Biochemist: The target is the putative catalytic core domain protein of a MazG NTP pyrophosphohydrolase from Lachnospiraceae: MDKKSQEFKNLIYDLANGSLDLEHFPVAESKYVENEYEEGKLCNRLYSEMRDAYDRICARLGKPDQEDRDVEIIIDSLLDIGKHFSMKMYDYGYFFASQN

The starting binder is a nanobody: EVQLLESGGGEVQPGGSLRLSCAASGFTSISRRMSWYRQAPGKQREWVSEIKLFDRTKYAESVKGRFTISRDNAKNTLYLQMSSLRAEDTAVYYCAKVKVTEQEGEVDHWGQGTLVTVKP

Predicted structure:
């Protein structure tokens, strides 16, 4: 697969982001790209911290089992921003590594 | 790009069970809003179930207690466990990614659908 293609970048993103069903879609790249949401990794801890903070916000608003649309929008947007920067950083990394 | 691929549909007797799967790619599965919809012949597509931020779930009244939505973030796969199936559950079932930054949970990506038939 062309390592500059959007398809390859999506694959690497899905592997790092824990977004790929390896049981049904095994790929060789999984030997080199770790799921960053695995137990003990930073993204796993940050996710847990976000969940706990969300629960506290909902409790303060009188919504212990309800949701808050504004918080959902904030989190959803930040995840999209993160994906965008990840794809850009891949392109820049590939470009500058190729300059040598 | 977002891709959604459903599987697990088939024929089943009333009272039976099926597990639908939706393989997803191209987005962060953790904390994303995902839904199951269904469309029976000659009817409008209707919402069935949703899994939201931090795996909070919601169900249409017609399926509550019989269907369970879940996901496996390590596999980026959404599931719908259906039990106590009835003839009224016969439909094409669709996996959907829901965008929250627009009008109240608009679907921004649909799967192709998988047919569930509950024999009368």
């Amino acid at each position: 697969m062309d390592k500059k293609s959007q398809e390859f970048k999506n694959l690497i993103y899905d592997l790092a982001n824990g977004s790929l069903d390896l049981e049904h879609f095994p790929v060789a790249e999984s030997k080199y790209v770790e799921n960053e949401y695995e137990e003990g990794k930073l993204c796993n801890r940050l996710y847990s911290e976000m969940r706990d903070a969300y629960d506290r916000i909902c409790a303060r608003l009188g919504k212990p089992d309800q949701e808050d649309r504004d918080v959902e929008i904030i989190i959803d947007s930040l995840l999209d921003i993160g994906k965008h920067f990840s794809m850009k950083m891949y392109d820049y990394g590939y470009f500058f590594a190729s300059q040598n | 790009e977002v891709q959604l691929l459903e599987s697990g549909g088939g024929e089943v007797q009333p009272g039976g069970s099926l597990r639908l799967s939706c393989a997803a790619s191209g987005f962060t599965s953790i904390s994303r809003r995902m839904s199951w919809y269904r469309q029976a012949p000659g009817k409008q597509r209707e919402w069935v179930s949703e899994i939201k931020l931090f795996d909070r779930t919601k169900y249409a009244e017609s399926v509550k207690g019989r269907f369970t939505i879940s996901r496996d973030n390590a596999k980026n796969t959404l599931y719908l466990q259906m039990s106590s199936l009835r003839a009224e559950d016969t439909a094409v079932y669709y996996c959907a990614k829901v965008k929250v930054t627009e009008q109240e949970g608009e679907v921004d990506h649909w799967g192709q659908g998988t047919l569930v038939t509950v024999k009368p």

Where do they meet?

Structural biologist: On a largely helical surface. The target's Tyr47, Met50, Tyr54 and Ile75 form a hydrophobic patch facing the binder's CDR2, amid target acids including Asp55, Glu67, Glu72, Asp76 and Asp80. Numbering runs sequentially along each chain, without an antibody scheme. Every structure and effect on binding here is computed rather than measured.

Biochemist: Take R32D: better binder, worse binder, or equivalent?

Structural biologist: A worse binder, by prediction. Arg32 in CDR1 forms salt bridges with the target's Asp76 and Asp80 and rests against Leu79. The variant has no reliable pose, but aspartate would plausibly repel those acids. The start remains the incumbent, the design to beat.

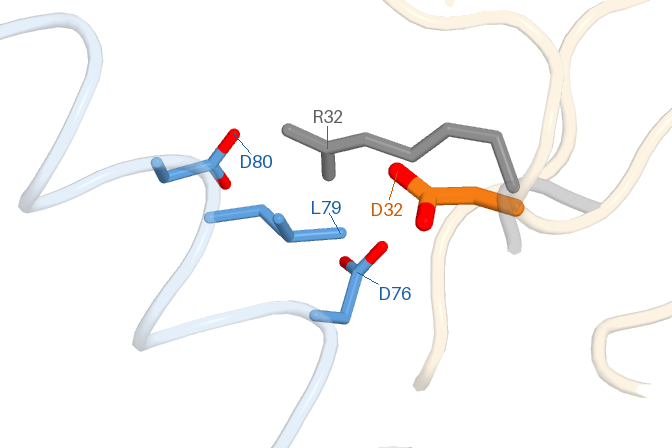
R32D laid onto the earlier pose, with the old side chain gray, the new one orange, and target Asp76, Leu79 and Asp80 blue. Each close-up shows one of several predicted models, with close polar atoms joined by dashes; some don't hold up in repeat predictions, and the text doesn't count them.

Biochemist: Does S29T hurt or help binding?

Structural biologist: Neither, as modelled. Neither side chain at this CDR1 position touches the target steadily, and the neighboring Thr28 loses its hydrogen bond to target Asn17 at no apparent cost.

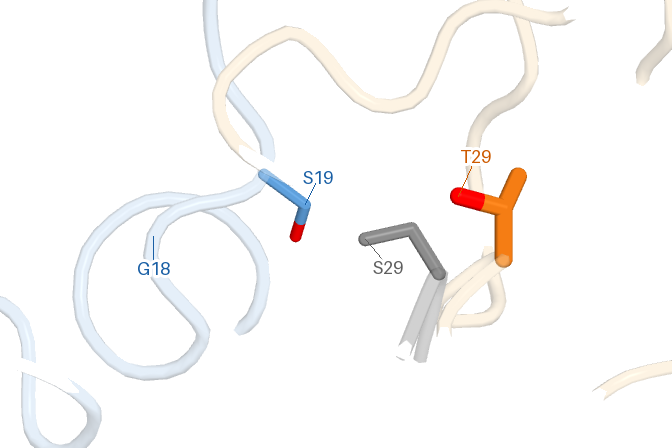
S29T with target Gly18 and Ser19.

Biochemist: Does L53H+V100T+T101S reduce binding?

Structural biologist: No, predicted binding holds. In CDR2, His53 keeps leucine's contacts with target Glu72 and Ile75, leaves Tyr54 and hydrogen-bonds to Asp76. In CDR3, position 100 trades target Glu72 and Ile73 for Asp76, while 101 stays peripheral. Gains and losses could be cancelling, and the incumbent stands.

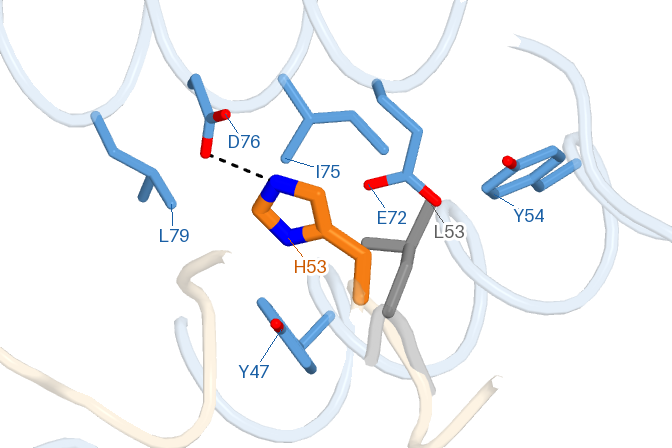
L53H with target Tyr54, Glu72, Ile75 and Asp76.

Biochemist: Does R33H reduce affinity?

Structural biologist: No, predicted affinity increases. Arg33 in CDR1 pairs with target Glu72 but lies near the positive Arg69. His33 makes no stable contact, and the binder's Lys52 takes up the bridge to Glu72. The edit probably relieves repulsion while leaving that acid partnered. R33H is carried forward.

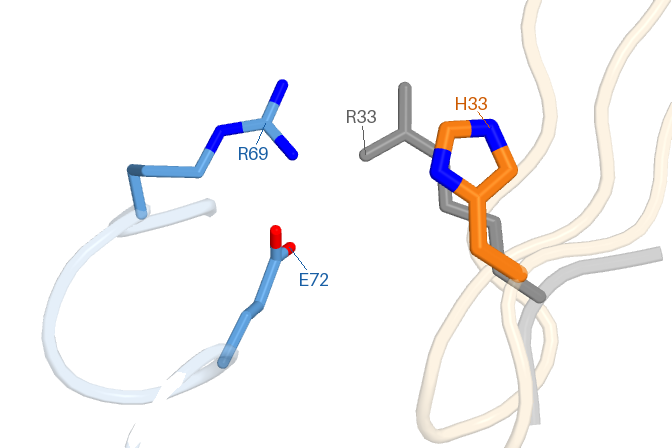
R33H with target Arg69 and Glu72.

Biochemist: Would I30V+R32H+E102K be a gain or a loss?

Structural biologist: A large predicted loss. In the incumbent, Ile30 touches target Tyr47, Arg32 bridges Asp76 and Asp80, and CDR3's Glu102 grazes Ile73. The variant cannot be placed confidently. Losing arginine's charge may contribute, but the three edits cannot be separated.

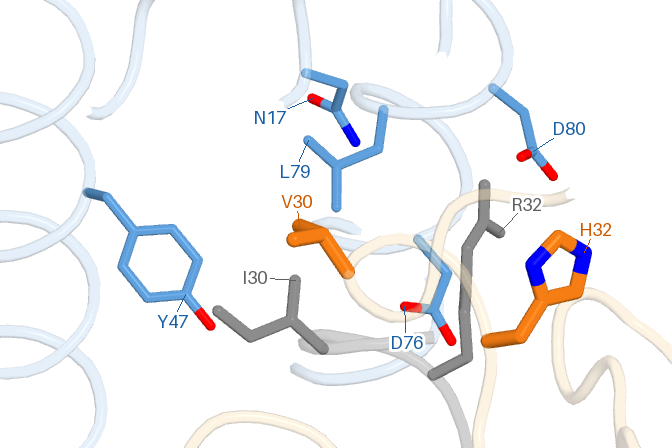
R32H and I30V with target Tyr47, Asp76, Leu79 and Asp80.

Biochemist: How does R32N+K52A+L53Q rate: better, worse, or equivalent?

Structural biologist: Equivalent, by prediction. Asn32 loses the bridges to target Asp76 and Asp80. Ala52 loses those to Glu67 and Glu72 but removes a positive charge near target Arg69, while Gln53 adds a backbone hydrogen bond to Glu72. Compensation is possible, though the contacts don't fully explain why so much can be lost so cheaply.

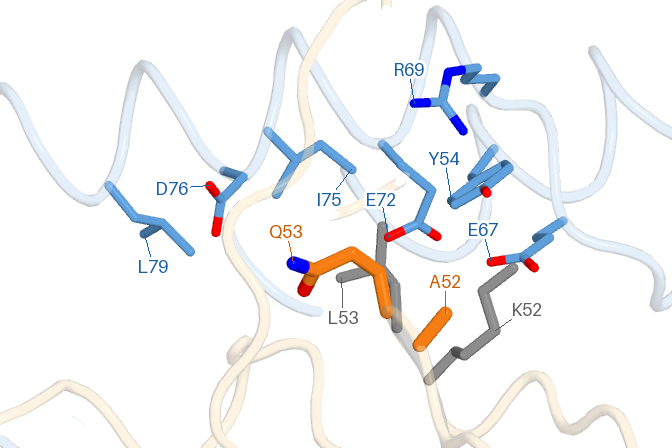
L53Q and K52A with target Glu67, Arg69, Glu72 and Ile75.

Biochemist: Tell me whether G26L hurts or helps.

Structural biologist: Neither is predicted. In CDR1, Gly26's backbone hydrogen bond to target Lys83 gives way to leucine packing against Leu20 and Phe25. Other contacts disappear, including binder Ile30 against target Tyr47, so it looks like an even trade.

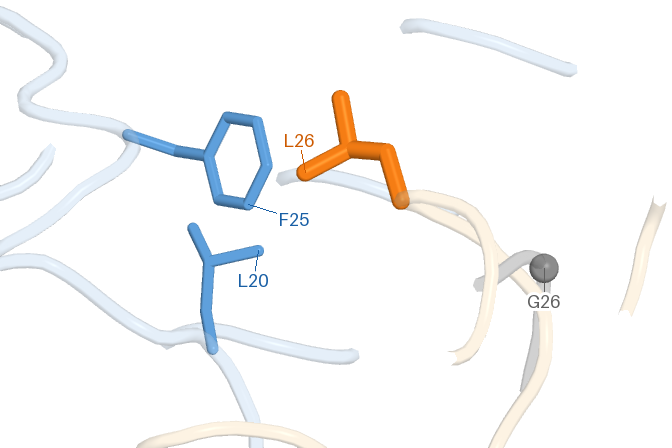
G26L with target Leu20 and Phe25, the old binder laid onto the new pose.

Biochemist: Does R32E reduce binding?

Structural biologist: Yes, predicted binding falls sharply. Glutamate puts a negative charge beside target Asp76 and Asp80, where arginine forms salt bridges, so attraction probably becomes repulsion. The binder's Lys58 also loses its bridge to target Asp65.

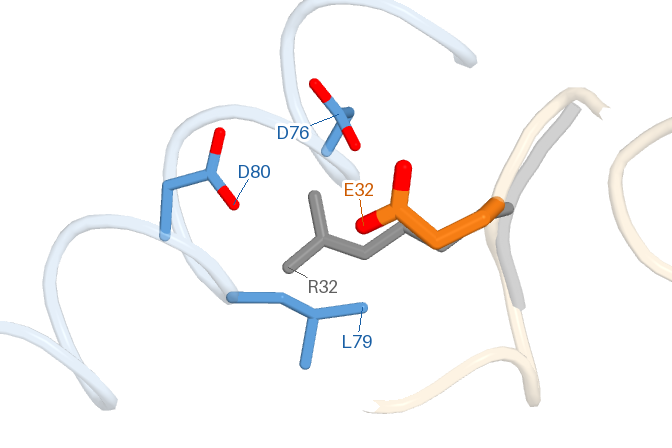
R32E with target Asp76, Leu79 and Asp80.

Biochemist: Does F54P lower affinity?

Structural biologist: Yes, modelled affinity decreases. CDR2's Phe54 nestles among target Tyr47, Met50, Arg51 and Tyr54. Proline keeps the last two and touches Asp55, but loses Tyr47 and Met50. Its small ring probably covers the hydrophobic patch less well, and new CDR1 contacts don't make up the difference.

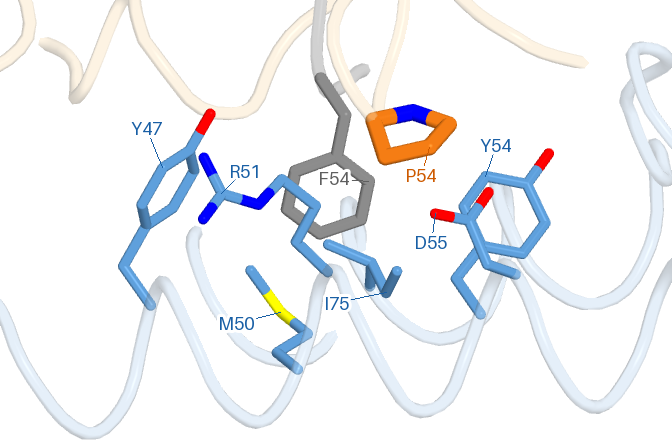
F54P with target Tyr47, Met50, Arg51, Tyr54 and Asp55.

Biochemist: Is K52R+L53H+R56Y a gain or a loss?

Structural biologist: A computed loss. Within CDR2, Arg52 keeps the bridge to target Glu72 but not to Glu67, His53 hydrogen-bonds to Asp76, and Tyr56 replaces a salt bridge to Asp55 with a hydrogen bond. Binder Lys58 also lets go of Asp65. Poorer charge pairing may be responsible, though no single edit can be blamed.

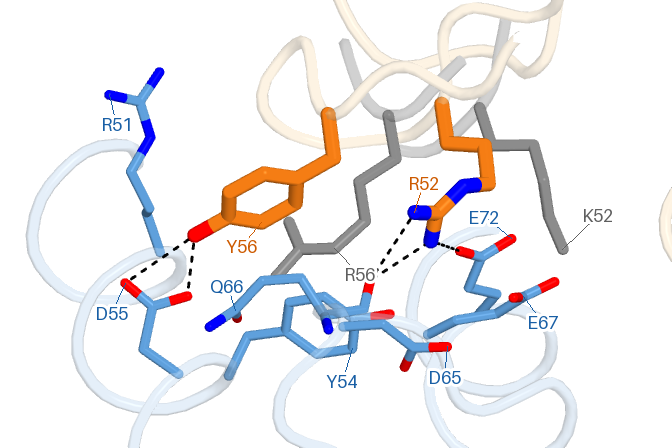
R56Y and K52R with target Tyr54, Asp55, Gln66, Glu67 and Glu72.

Biochemist: Evaluate T28I+L53H+T101S: better, worse, or equivalent?

Structural biologist: A better binder, as predicted. Ile28 gives up threonine's hydrogen bonds to target Asn17 and Ser19, and Ser101 remains marginal. His53 leaves target Tyr54 and keeps Ile75, adding packing and a backbone hydrogen bond to Glu72. Framework Ala74 also gains a backbone hydrogen bond with target Asp21. This comparison cannot divide the credit, and all three edits enter the incumbent.

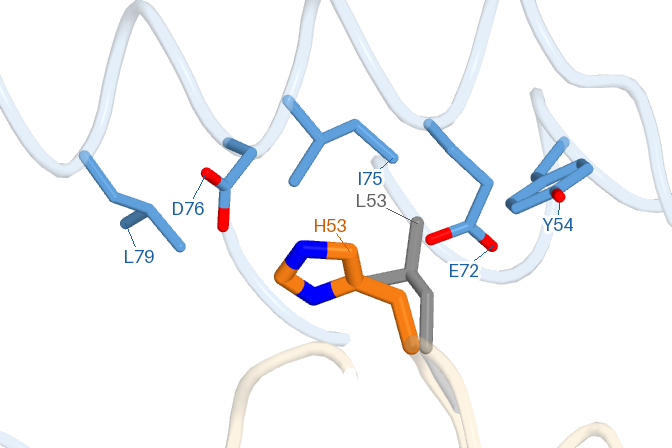
L53H with target Tyr54, Glu72, Ile75 and Asp76.

Biochemist: Does S31M reduce binding?

Structural biologist: No, it increases predicted binding. Ser31 in CDR1 has no lasting contact, whereas methionine brushes target Tyr47. Framework Asn73 also gains a hydrogen bond to target Asn17's backbone and touches Ser19. Methionine's contact is so light that the benefit may be partly indirect. S31M is kept.

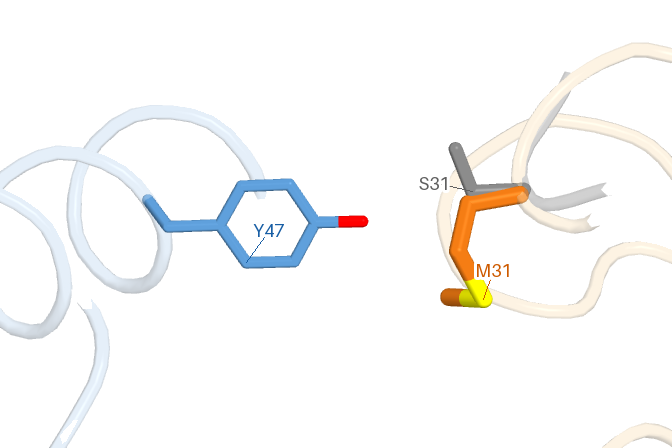
S31M with target Tyr47.

Biochemist: Does K52R alone reduce affinity?

Structural biologist: Yes, predicted affinity drops steeply. Both side chains lie against target Glu67 and Glu72 and form a salt bridge with Glu67, so local contacts don't explain it. Binder Asn73 loses its contacts, hinting that the bulkier arginine changes how the binder sits.

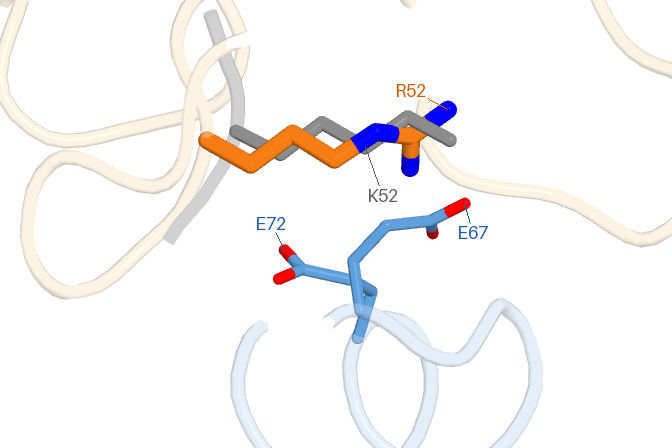
K52R with target Glu67 and Glu72.

Biochemist: Would the reversal H53L be a gain or a loss?

Structural biologist: A large loss, as modelled. In this incumbent, His53 contacts target Glu72 and Ile75, hydrogen-bonding to Glu72 through its backbone and also to Asp76. Leucine retains only Ile75. This isolates histidine's value in the present background, probably as a polar partner for those acids.

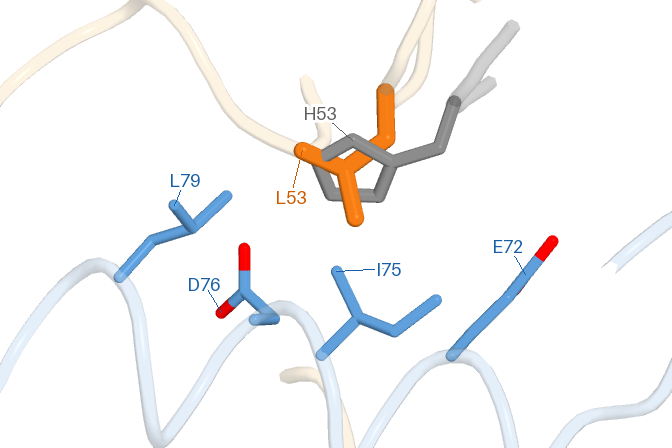
H53L with target Glu72, Ile75, Asp76 and Leu79.

Biochemist: Does K58E make a better, worse, or equivalent binder?

Structural biologist: A worse one, by prediction. Lys58 in CDR2 bridges Asp65 and Glu67 in a target loop. Glutamate forfeits both bridges and sits near Glu67, which presumably repels it.

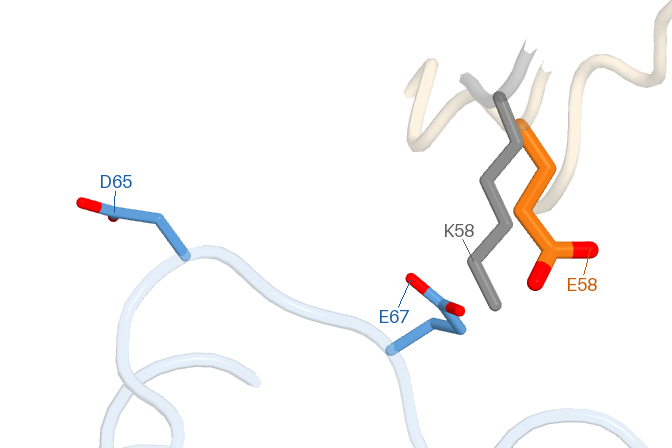
K58E with target Asp65 and Glu67.

Biochemist: Does F27D hurt or help?

Structural biologist: It hurts predicted binding. Phe27 in CDR1 only skims target Asn10 and Lys83, and aspartate still skims Lys83, so the contacts explain little. The aromatic ring might support the binder's own loop.

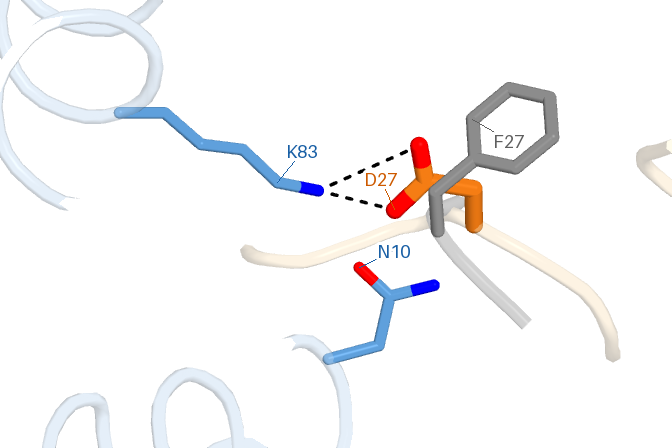
F27D with target Asn10 and Lys83.

Biochemist: Does F27D+I28T+K52R reduce binding?

Structural biologist: Yes, computed binding declines. Asp27 pairs with target Lys83 but approaches the like-charged Asp14, Thr28 touches target Ser19, and Arg52 keeps lysine's contacts. Binder Lys58 loses its bridge to Asp65. The setback is milder than with K52R alone, suggesting these effects don't simply add.

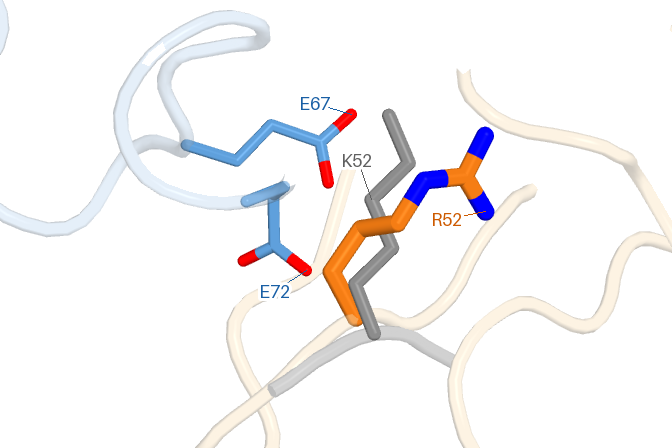
K52R in the combined variant, with target Glu67 and Glu72.

Biochemist: Does R32S lower affinity?

Structural biologist: Yes, expected affinity decreases greatly. Serine scarcely reaches target Asp76, the salt bridges and Leu79 contact vanish, and the pose shifts. Here, removing arginine appears costly even without introducing a negative charge.

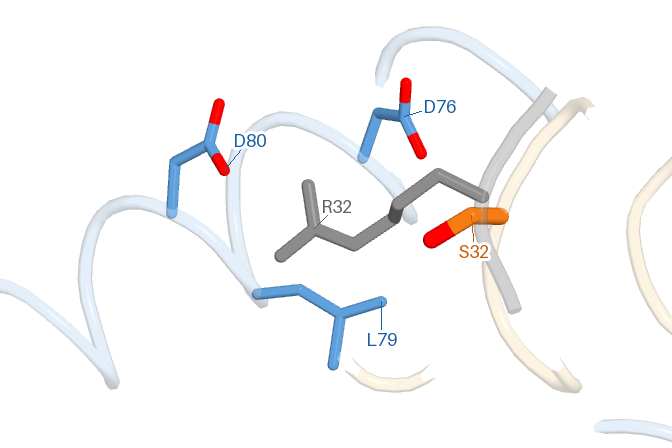
R32S with target Asp76, Leu79 and Asp80.

Biochemist: Would H53Y be a gain or a loss?

Structural biologist: A large predicted loss. Tyrosine still touches target Glu72 and Ile75 and hydrogen-bonds to Asp76, but the backbone bond to Glu72 goes. The binder's Arg32, Lys58 and Asn73 also lose contacts, so the larger ring may fit poorly.

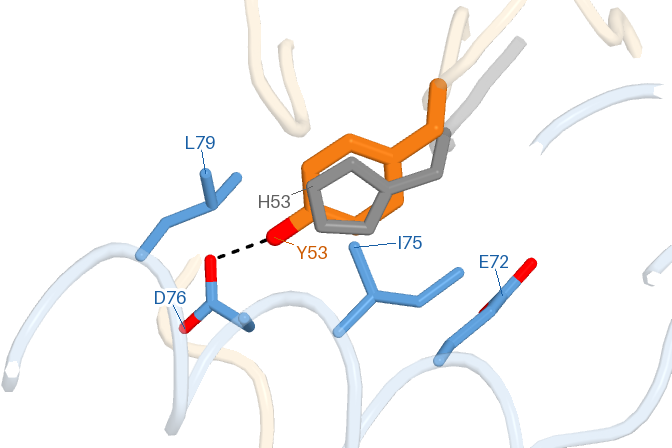
H53Y with target Glu72, Ile75, Asp76 and Leu79.

Biochemist: Which design ranks best overall?

Structural biologist: The incumbent carrying T28I+S31M+R33H+L53H+T101S. It is predicted to bind far better than the start, with moderate confidence in its interface: EVQLLESGGGEVQPGGSLRLSCAASGFISIMRHMSWYRQAPGKQREWVSEIKHFDRTKYAESVKGRFTISRDNAKNTLYLQMSSLRAEDTAVYYCAKVKVSEQEGEVDHWGQGTLVTVKP

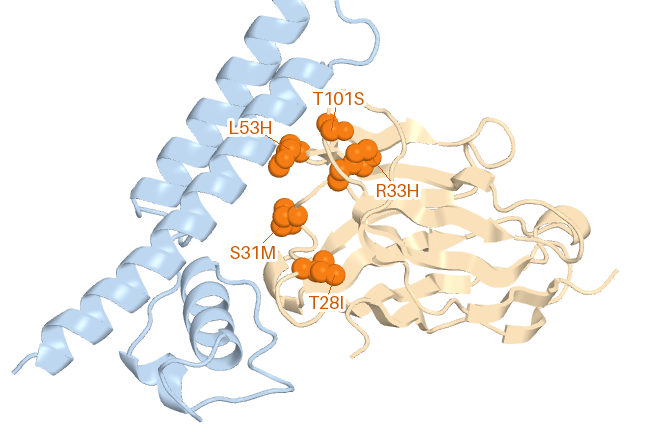
The whole final complex, with the target pale blue, the binder pale orange and side chains that differ from the start as orange spheres.

Biochemist: So what does this target want from a binder?

Structural biologist: The predictions favor well-placed positive charges around an aromatic anchor. Binder Phe54 covers the hydrophobic patch, while Arg32 pairs with target Asp76 and Asp80, Lys52 with Glu67, Arg56 with Asp55, and Lys58 with Asp65 and Glu67. Arg56 is never edited alone, so its contribution is less certain.

In the best design's background, they prefer histidine to leucine or tyrosine at binder position 53. They also favor histidine over arginine at 33, near target Arg69, and Met31 and Phe27 despite their light contacts.

They argue against acids at binder positions 27, 32 and 58, serine at 32, proline at 54, and arginine at 52, even though it preserves the charge. Context matters, since one combined variant loses both Arg32 and Lys52 without a predicted penalty, but the favored interface keeps both.